# Mutating a nanobody against a DUF3301 domain-containing protein

The target is a DUF3301 domain-containing protein from Gammaproteobacteria.

Target sequence: MWYWWNAKGAKELALNTTRRHCRKLELQLLDDSIALRGFWLKRDSRGRTRLWRSYNFEFSSTGDDRYQGQIVLLGLNVETIDLQTHRFES

Starting nanobody, numbered sequentially along the chain: QVKLQESGGGLVQPGESLTLSCAVSVRDFGSYDLGWYRQAPGKQREMVASILTEGGTSYLDSVKGRFTVSRDNTKNTVKLQMNSLKPEDTAIYYCNADYLDDDELYKYWGQGTQVTVSS

Predicted starting complex, target first:
Amino acid sequence: MWYWWNAKGAKELALNTTRRHCRKLELQLLDDSIALRGFWLKRDSRGRTRLWRSYNFEFSSTGDDRYQGQIVLLGLNVETIDLQTHRFES
Amino acid sequence: QVKLQESGGGLVQPGESLTLSCAVSVRDFGSYDLGWYRQAPGKQREMVASILTEGGTSYLDSVKGRFTVSRDNTKNTVKLQMNSLKPEDTAIYYCNADYLDDDELYKYWGQGTQVTVSS
């Protein structure tokens, strides 16, 4: 049960962070969703073992295109958010 | 009033390093997403690095492994460590601070600092 609650909280954090990041970059998060791609046990910077989670999402830069993105959590901390190289509308 | 002041730009040789720093005059610095953008002549402005309120980072693919963004919430500063500089990194670098309040996105920019990598 405690593990299940951490998984729900992790997805919520990941989705909210992805929404905000896309908003800042004037990108559209497609389907307003993310999908768990994988998870592992990894150590954080203090040597503690944490559940590493990777989520994929898709975004559009112009409305007519579709690109892949990834957000990575270590425990309940956002580690990285990476975007496929995409075209900008400036 | 929100004020961003960049420093640390200059002229360097390929392979050298620079550290850009940005002082951000705000009351609640920890609530801002911070970032560095750059614009080269004739090119569109692009996000180089971002560091979120949660501490997560994002990098432009061409600078991954070479550039490191960090923030110091006690000194209200964001820094960009630029290692292994290349001529294609030549640009004006802008500090950015973003604040999302409900559905209102407030974006603030510094004046920019020139980085030139000779070739």

Every structure and outcome here is a computed prediction, and nothing was measured.

Round 1. The nanobody takes three mutations: threonine 57 to serine, aspartate 98 to lysine and lysine 107 to arginine. The set is predicted to be strongly damaging, and no reliable pose emerges. In the starting design, Thr57 pairs its backbone with target Glu79 and Ile81, while Asp98 and Lys107 both contact target Lys24. A lysine at 98 may repel Lys24, though the mutations cannot be judged separately.

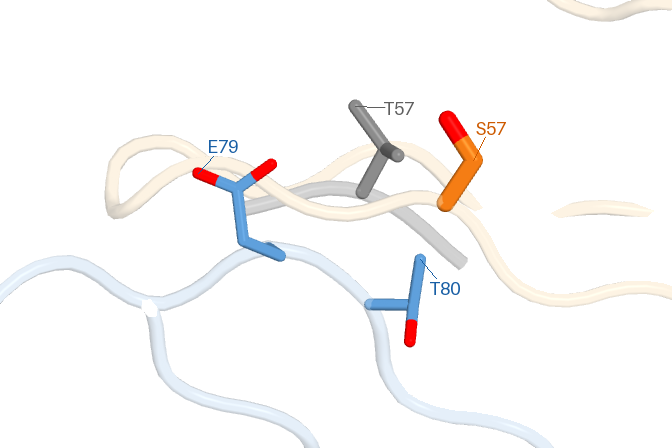
Threonine 57 to serine near Glu79 and Thr80, with the old side chain gray, the new one orange and target residues blue. Throughout, dashed lines are the polar contacts of just the one model drawn; the text counts only contacts that most of the models share.

Round 2. Glutamate 54 to tyrosine with leucine 105 to proline is predicted to be severely damaging. Glu54 in CDR2 forms a salt bridge with target Arg20, and Leu105 in CDR3 rests against target Arg23 and Lys24. The variant cannot be placed with confidence, perhaps because tyrosine removes the charge or proline distorts the loop.

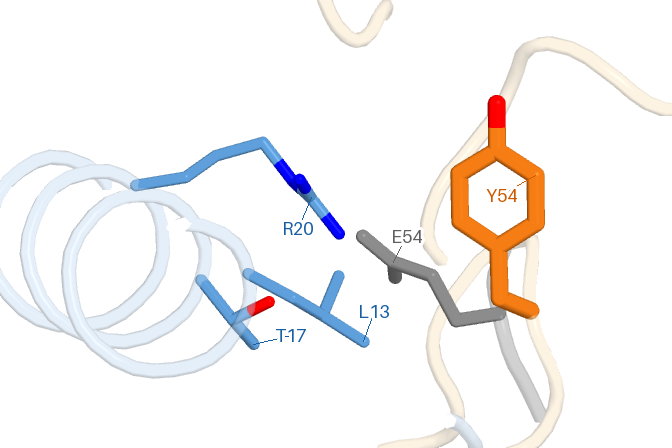
Glutamate 54 to tyrosine, overlaid on the earlier pose, near target Leu13, Thr17 and Arg20.

Round 3. On its own, glutamate 54 to glycine is predicted to be highly damaging. The salt bridge to target Arg20 disappears, and glycine makes no lasting contact in its place. This design appears to depend on that charge pair, although a more flexible loop could also contribute.

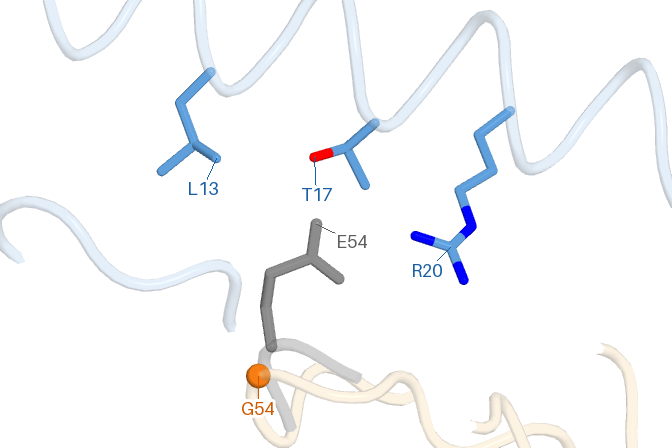
Glutamate 54 to glycine near target Leu13, Thr17 and Arg20.

Round 4. Aspartate 33 to asparagine is joined by glycine 56 to glutamine, and the pair is predicted to be strongly damaging. Asp33 in CDR1 forms salt bridges with target Arg20 and Lys24, while Gly56 only grazes target Val78 and Glu79. Lost charge or added bulk could explain why the variant finds no dependable pose.

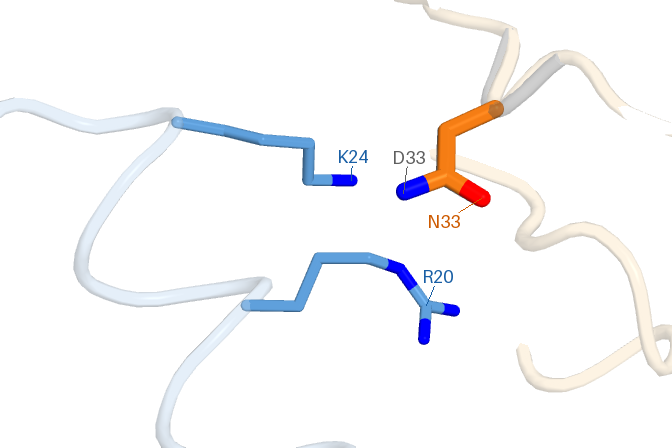
Aspartate 33 to asparagine, overlaid on the earlier pose, near target Arg20 and Lys24.

Round 5. Changing leucine 52 to threonine is predicted to be severely damaging. Leu52 only brushes target Thr17, Arg20, His21 and Lys24, yet its replacement leaves the pose uncertain. Such light contacts do not explain the loss, though leucine may help shape CDR2.

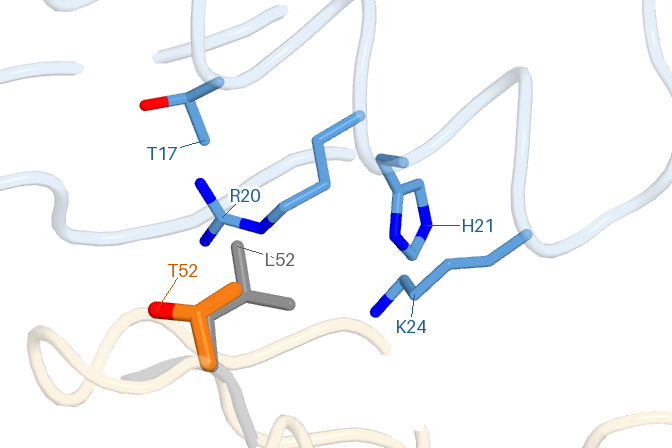
Leucine 52 to threonine, overlaid on the earlier pose, near target Thr17, Arg20, His21 and Lys24.

Round 6. Threonine 53 to leucine, aspartate 103 to glutamine and leucine 105 to tyrosine are together predicted to be highly damaging. Thr53 lies lightly against target Arg20 and Asp103 against target Arg23, where Leu105 also packs. Removing an acid beside this basic helix may hurt, but without a reliable pose the cause stays open.

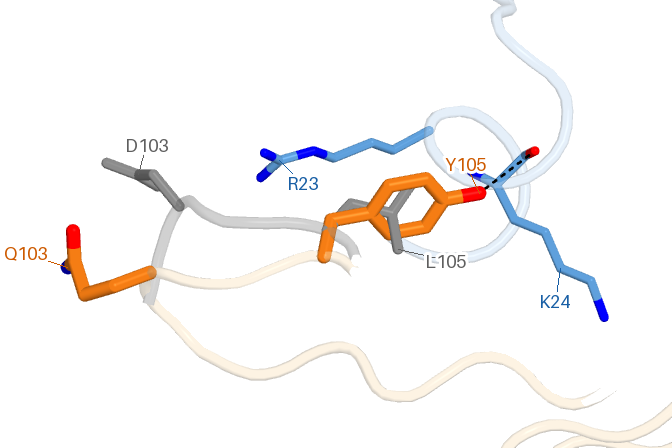
Leucine 105 to tyrosine and aspartate 103 to glutamine near target Arg23 and Lys24.

Round 7. The mutations are glycine 56 to serine and serine 58 to threonine, and the result is predicted to be strongly damaging. Ser58 hydrogen-bonds to target His21 and the backbone of Ile81, whereas Thr58 merely packs against His21. Ser56 gains a hydrogen bond to His21 and contact with target Val78, and nanobody Ser50 and Leu52 add packing. However, Thr57 loses both backbone bonds to the target strand, and Asp33 loses its salt bridge to Lys24. The new contacts seem a poor exchange for these.

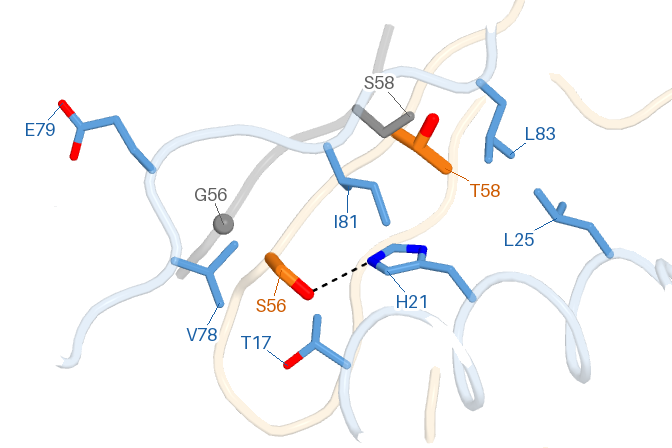
Serine 58 to threonine and glycine 56 to serine near target His21, Val78, Glu79 and Ile81.

Round 8. Combining glycine 55 to leucine, threonine 57 to isoleucine and glutamate 104 to threonine is predicted to be severely damaging. Gly55 sits just at target Val78 and Glu104 at target Arg23, while Thr57 pairs with the strand. No trustworthy pose remains. The CDR2 turn may need the backbone freedom of glycine, but that mutation is not isolated.

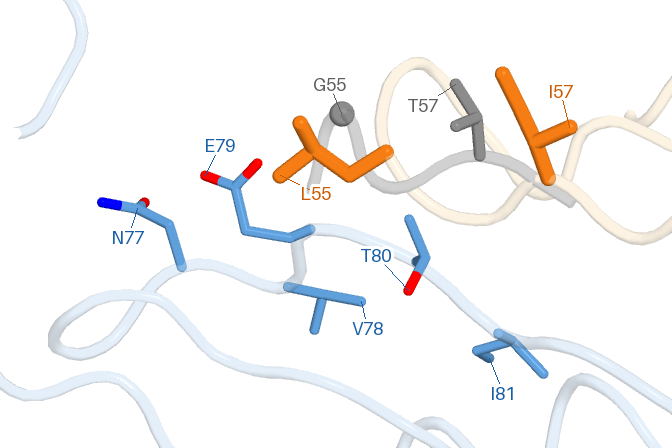
Glycine 55 to leucine and threonine 57 to isoleucine along target Asn77 to Ile81.

Round 9. Serine 58 to isoleucine is predicted to be highly damaging. Isoleucine cannot make the serine's side-chain hydrogen bonds at target His21 and Ile81, and the complex is no longer placed confidently. Like threonine, it branches close to the backbone, which may fit badly here.

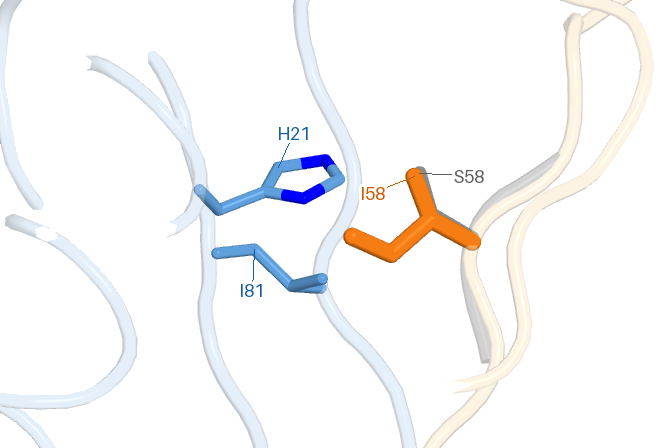
Serine 58 to isoleucine, overlaid on the earlier pose, near target His21 and Ile81.

Round 10. Taken together, serine 50 to threonine and glycine 56 to arginine are predicted to be strongly damaging. Ser50 hydrogen-bonds to target Lys24, and Gly56 lies at the edge of the target strand. A long, positive arginine might crowd that edge, although the uncertain pose leaves either mutation a possible cause.

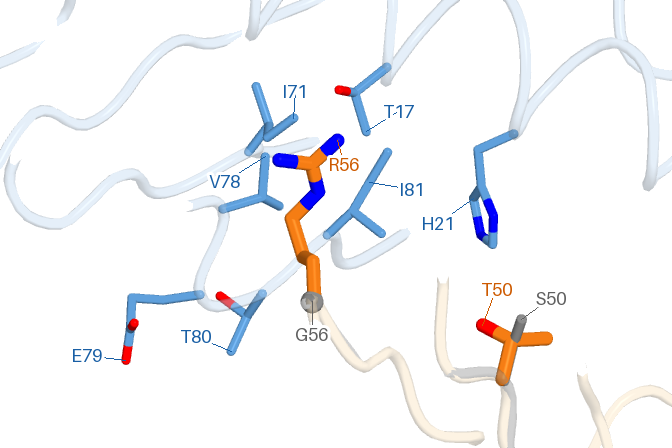
Glycine 56 to arginine and serine 50 to threonine, overlaid on the earlier pose, near target Thr17, His21 and Val78 to Ile81.

Round 11. Aspartate 33 to asparagine, now alone, is predicted to be severely damaging. Asparagine keeps roughly the same shape but cannot form salt bridges with target Arg20 and Lys24, and no reliable pose is found. This points to the negative charge as what matters, and the mutation could by itself account for round 4.

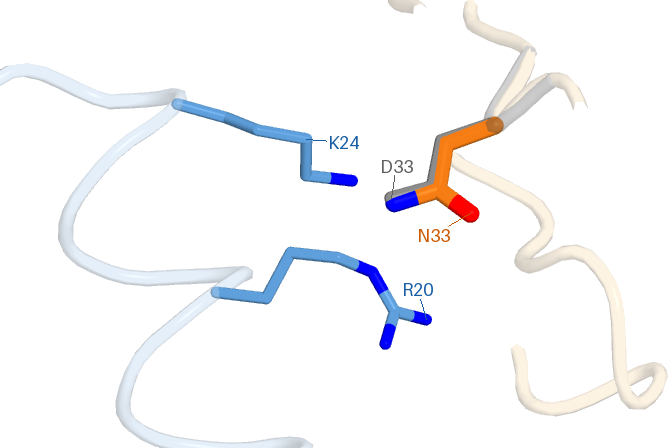
Aspartate 33 to asparagine, overlaid on the earlier pose, beside target Arg20 and Lys24.

Round 12. Serine 58 to tyrosine is predicted to be advantageous, and the variant replaces the starting design as the running best. The serine's hydrogen bonds give way to packing against target His21, Ile81 and Leu83. A broad ring that spans helix and strand seems to repay the lost bonds, as the shorter, branched isoleucine does not.

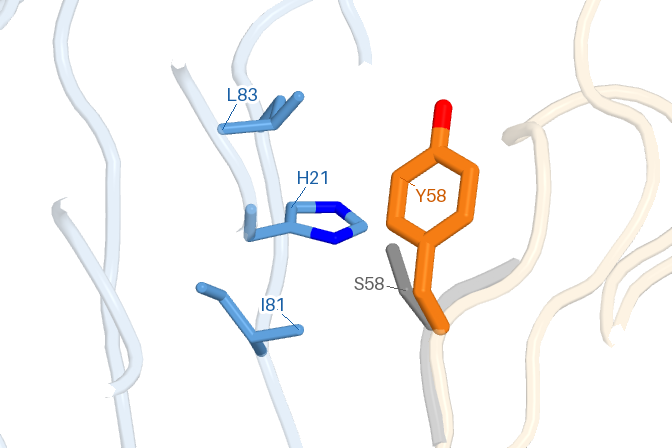
Serine 58 to tyrosine near target His21, Ile81 and Leu83.

Round 13. With Tyr58 in place, glycine 56 to alanine, threonine 57 to valine and lysine 107 to arginine are predicted to be highly damaging as a set. Positions 56 and 57 keep the running best's backbone bonds to target Val78, Glu79 and Ile81, and add packing against Val78 and Thr80. Arg107 retains the hydrogen bond to the backbone of target Lys24. These contacts do not account for the decline.

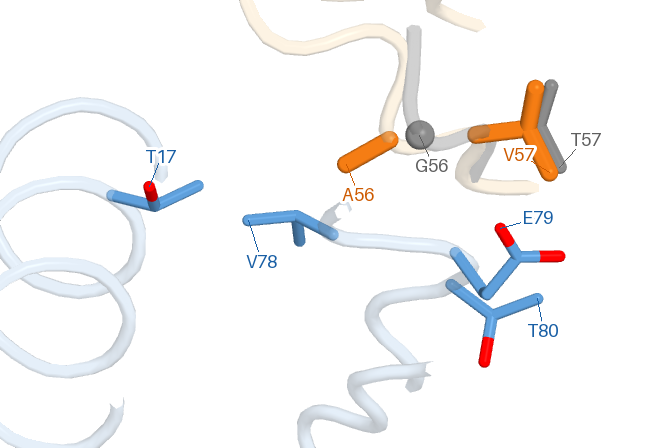
Threonine 57 to valine and glycine 56 to alanine near target Val78, Glu79 and Thr80.

Round 14. Threonine 53 to asparagine plus tyrosine 58 to alanine is predicted to be strongly damaging. Asn53 loses the hydrogen bond that Thr53 now makes to target Arg20, and Ala58 reaches target Ile81 but neither His21 nor Leu83. Nanobody Ser50 also loses its bond to target Lys24, and Glu54 its packing against target Leu13. The result fits a role for the ring, though both mutations remove contacts.

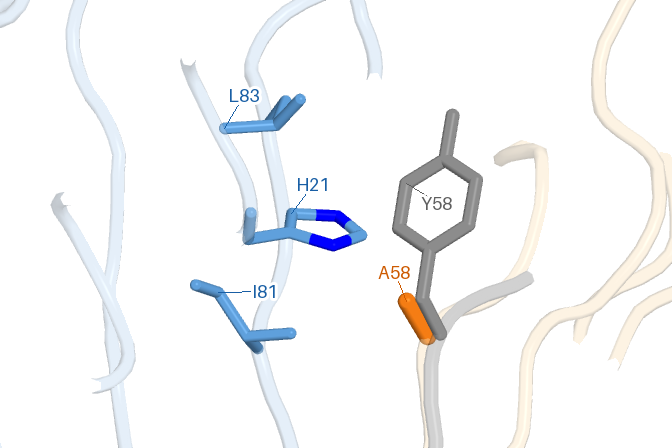
Tyrosine 58 to alanine near target His21, Ile81 and Leu83.

Round 15. Pairing serine 50 to aspartate with leucine 100 to tryptophan is predicted to be advantageous, and both carry into the new running best. Asp50 turns a hydrogen bond with target Lys24 into a salt bridge. Leu100 packs only against target Arg20, whereas Trp100 covers Arg20, Arg23 and Lys24, whose long, positive side chains suit an aromatic face. Nanobody Leu52 gains packing against target Val78, and Asp102 a backbone hydrogen bond to Arg20. Asp33 gives up Arg20 and retains only its salt bridge to Lys24. Either mutation, or both, could supply the gain.

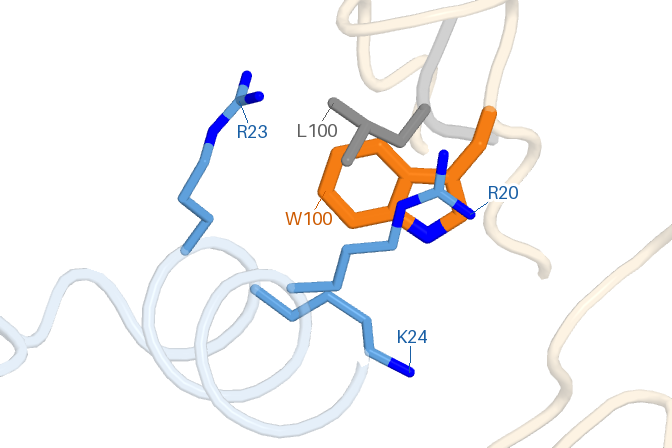
Leucine 100 to tryptophan near target Arg20, Arg23 and Lys24.

Round 16. Aspartate 33 to tyrosine with aspartate 98 to glutamate is predicted to be severely damaging. Both aspartates contact target Lys24 in the running best, and the variant has no dependable pose. Tyrosine removes the charge at 33, echoing round 11, while glutamate keeps the charge at 98 but may be too long.

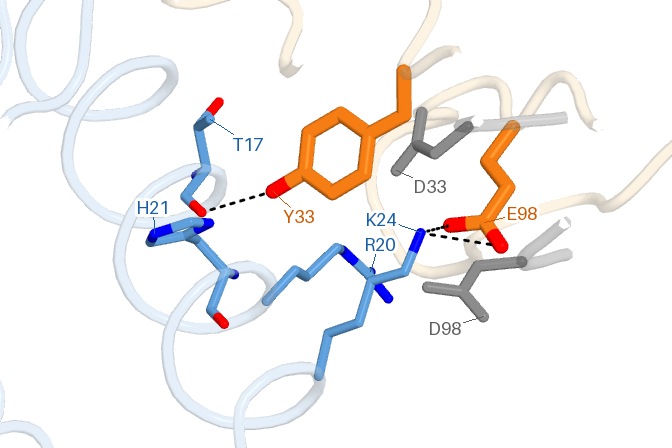
Aspartate 33 to tyrosine and aspartate 98 to glutamate near target Arg20, His21 and Lys24.

Round 17. Glutamate 54 to glycine, aspartate 102 to asparagine and lysine 107 to arginine are jointly predicted to be advantageous, and all three are kept. Glu54 no longer has a steady target contact, which may explain why glycine is acceptable here but not in round 3. Asn102 preserves the backbone bond to target Arg20. Lys107 by now only grazes target Lys24, whereas Arg107 packs against it and hydrogen-bonds to its backbone. Nanobody Asp33 and Met47 also gain packing against Lys24, and Met47 against target His21. Arg107 appears in two damaging sets as well, so it cannot take the credit alone.

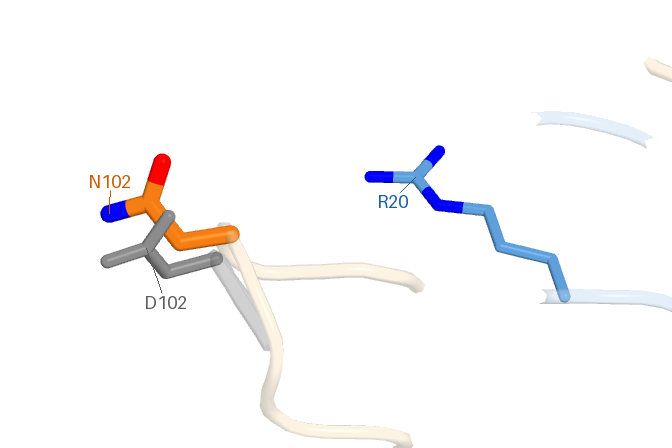
Aspartate 102 to asparagine near target Arg20.

The design from round 17 is the overall best, with a confidently modelled interface and a large predicted advantage over the start. It carries Asp50, Gly54, Tyr58, Trp100, Asn102 and Arg107.

Final sequence: QVKLQESGGGLVQPGESLTLSCAVSVRDFGSYDLGWYRQAPGKQREMVADILTGGGTYYLDSVKGRFTVSRDNTKNTVKLQMNSLKPEDTAIYYCNADYWDNDELYRYWGQGTQVTVSS

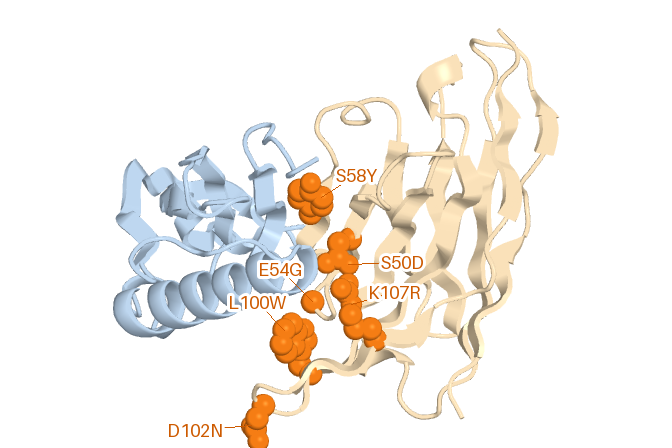
The final complex, with the target pale blue, the nanobody pale orange and the side chains that differ from the start as orange spheres.

Against this target, the predictions favor acids around its Lys24, at nanobody positions 33, 50 and 98, with the clearest evidence for Asp33. They favor aromatic rings at two sites: Tyr58 across target His21, Ile81 and Leu83, and, less certainly, Trp100 over target Arg20, Arg23 and Lys24. Nanobody Gly56 and Thr57 pair their backbones with the target strand at Val78, Glu79 and Ile81. Leu52 and Met47 supply hydrophobic packing, while Asp61 and Lys64 provide polar partners for target Thr85 and Asp82.

The predictions argue against neutralizing Asp33, replacing Leu52 with threonine, or placing isoleucine at 58. Every set that alters nanobody positions 55 to 57 fares badly, although none isolates those mutations. Glu54 appears dispensable only once its salt bridge to target Arg20 has already gone.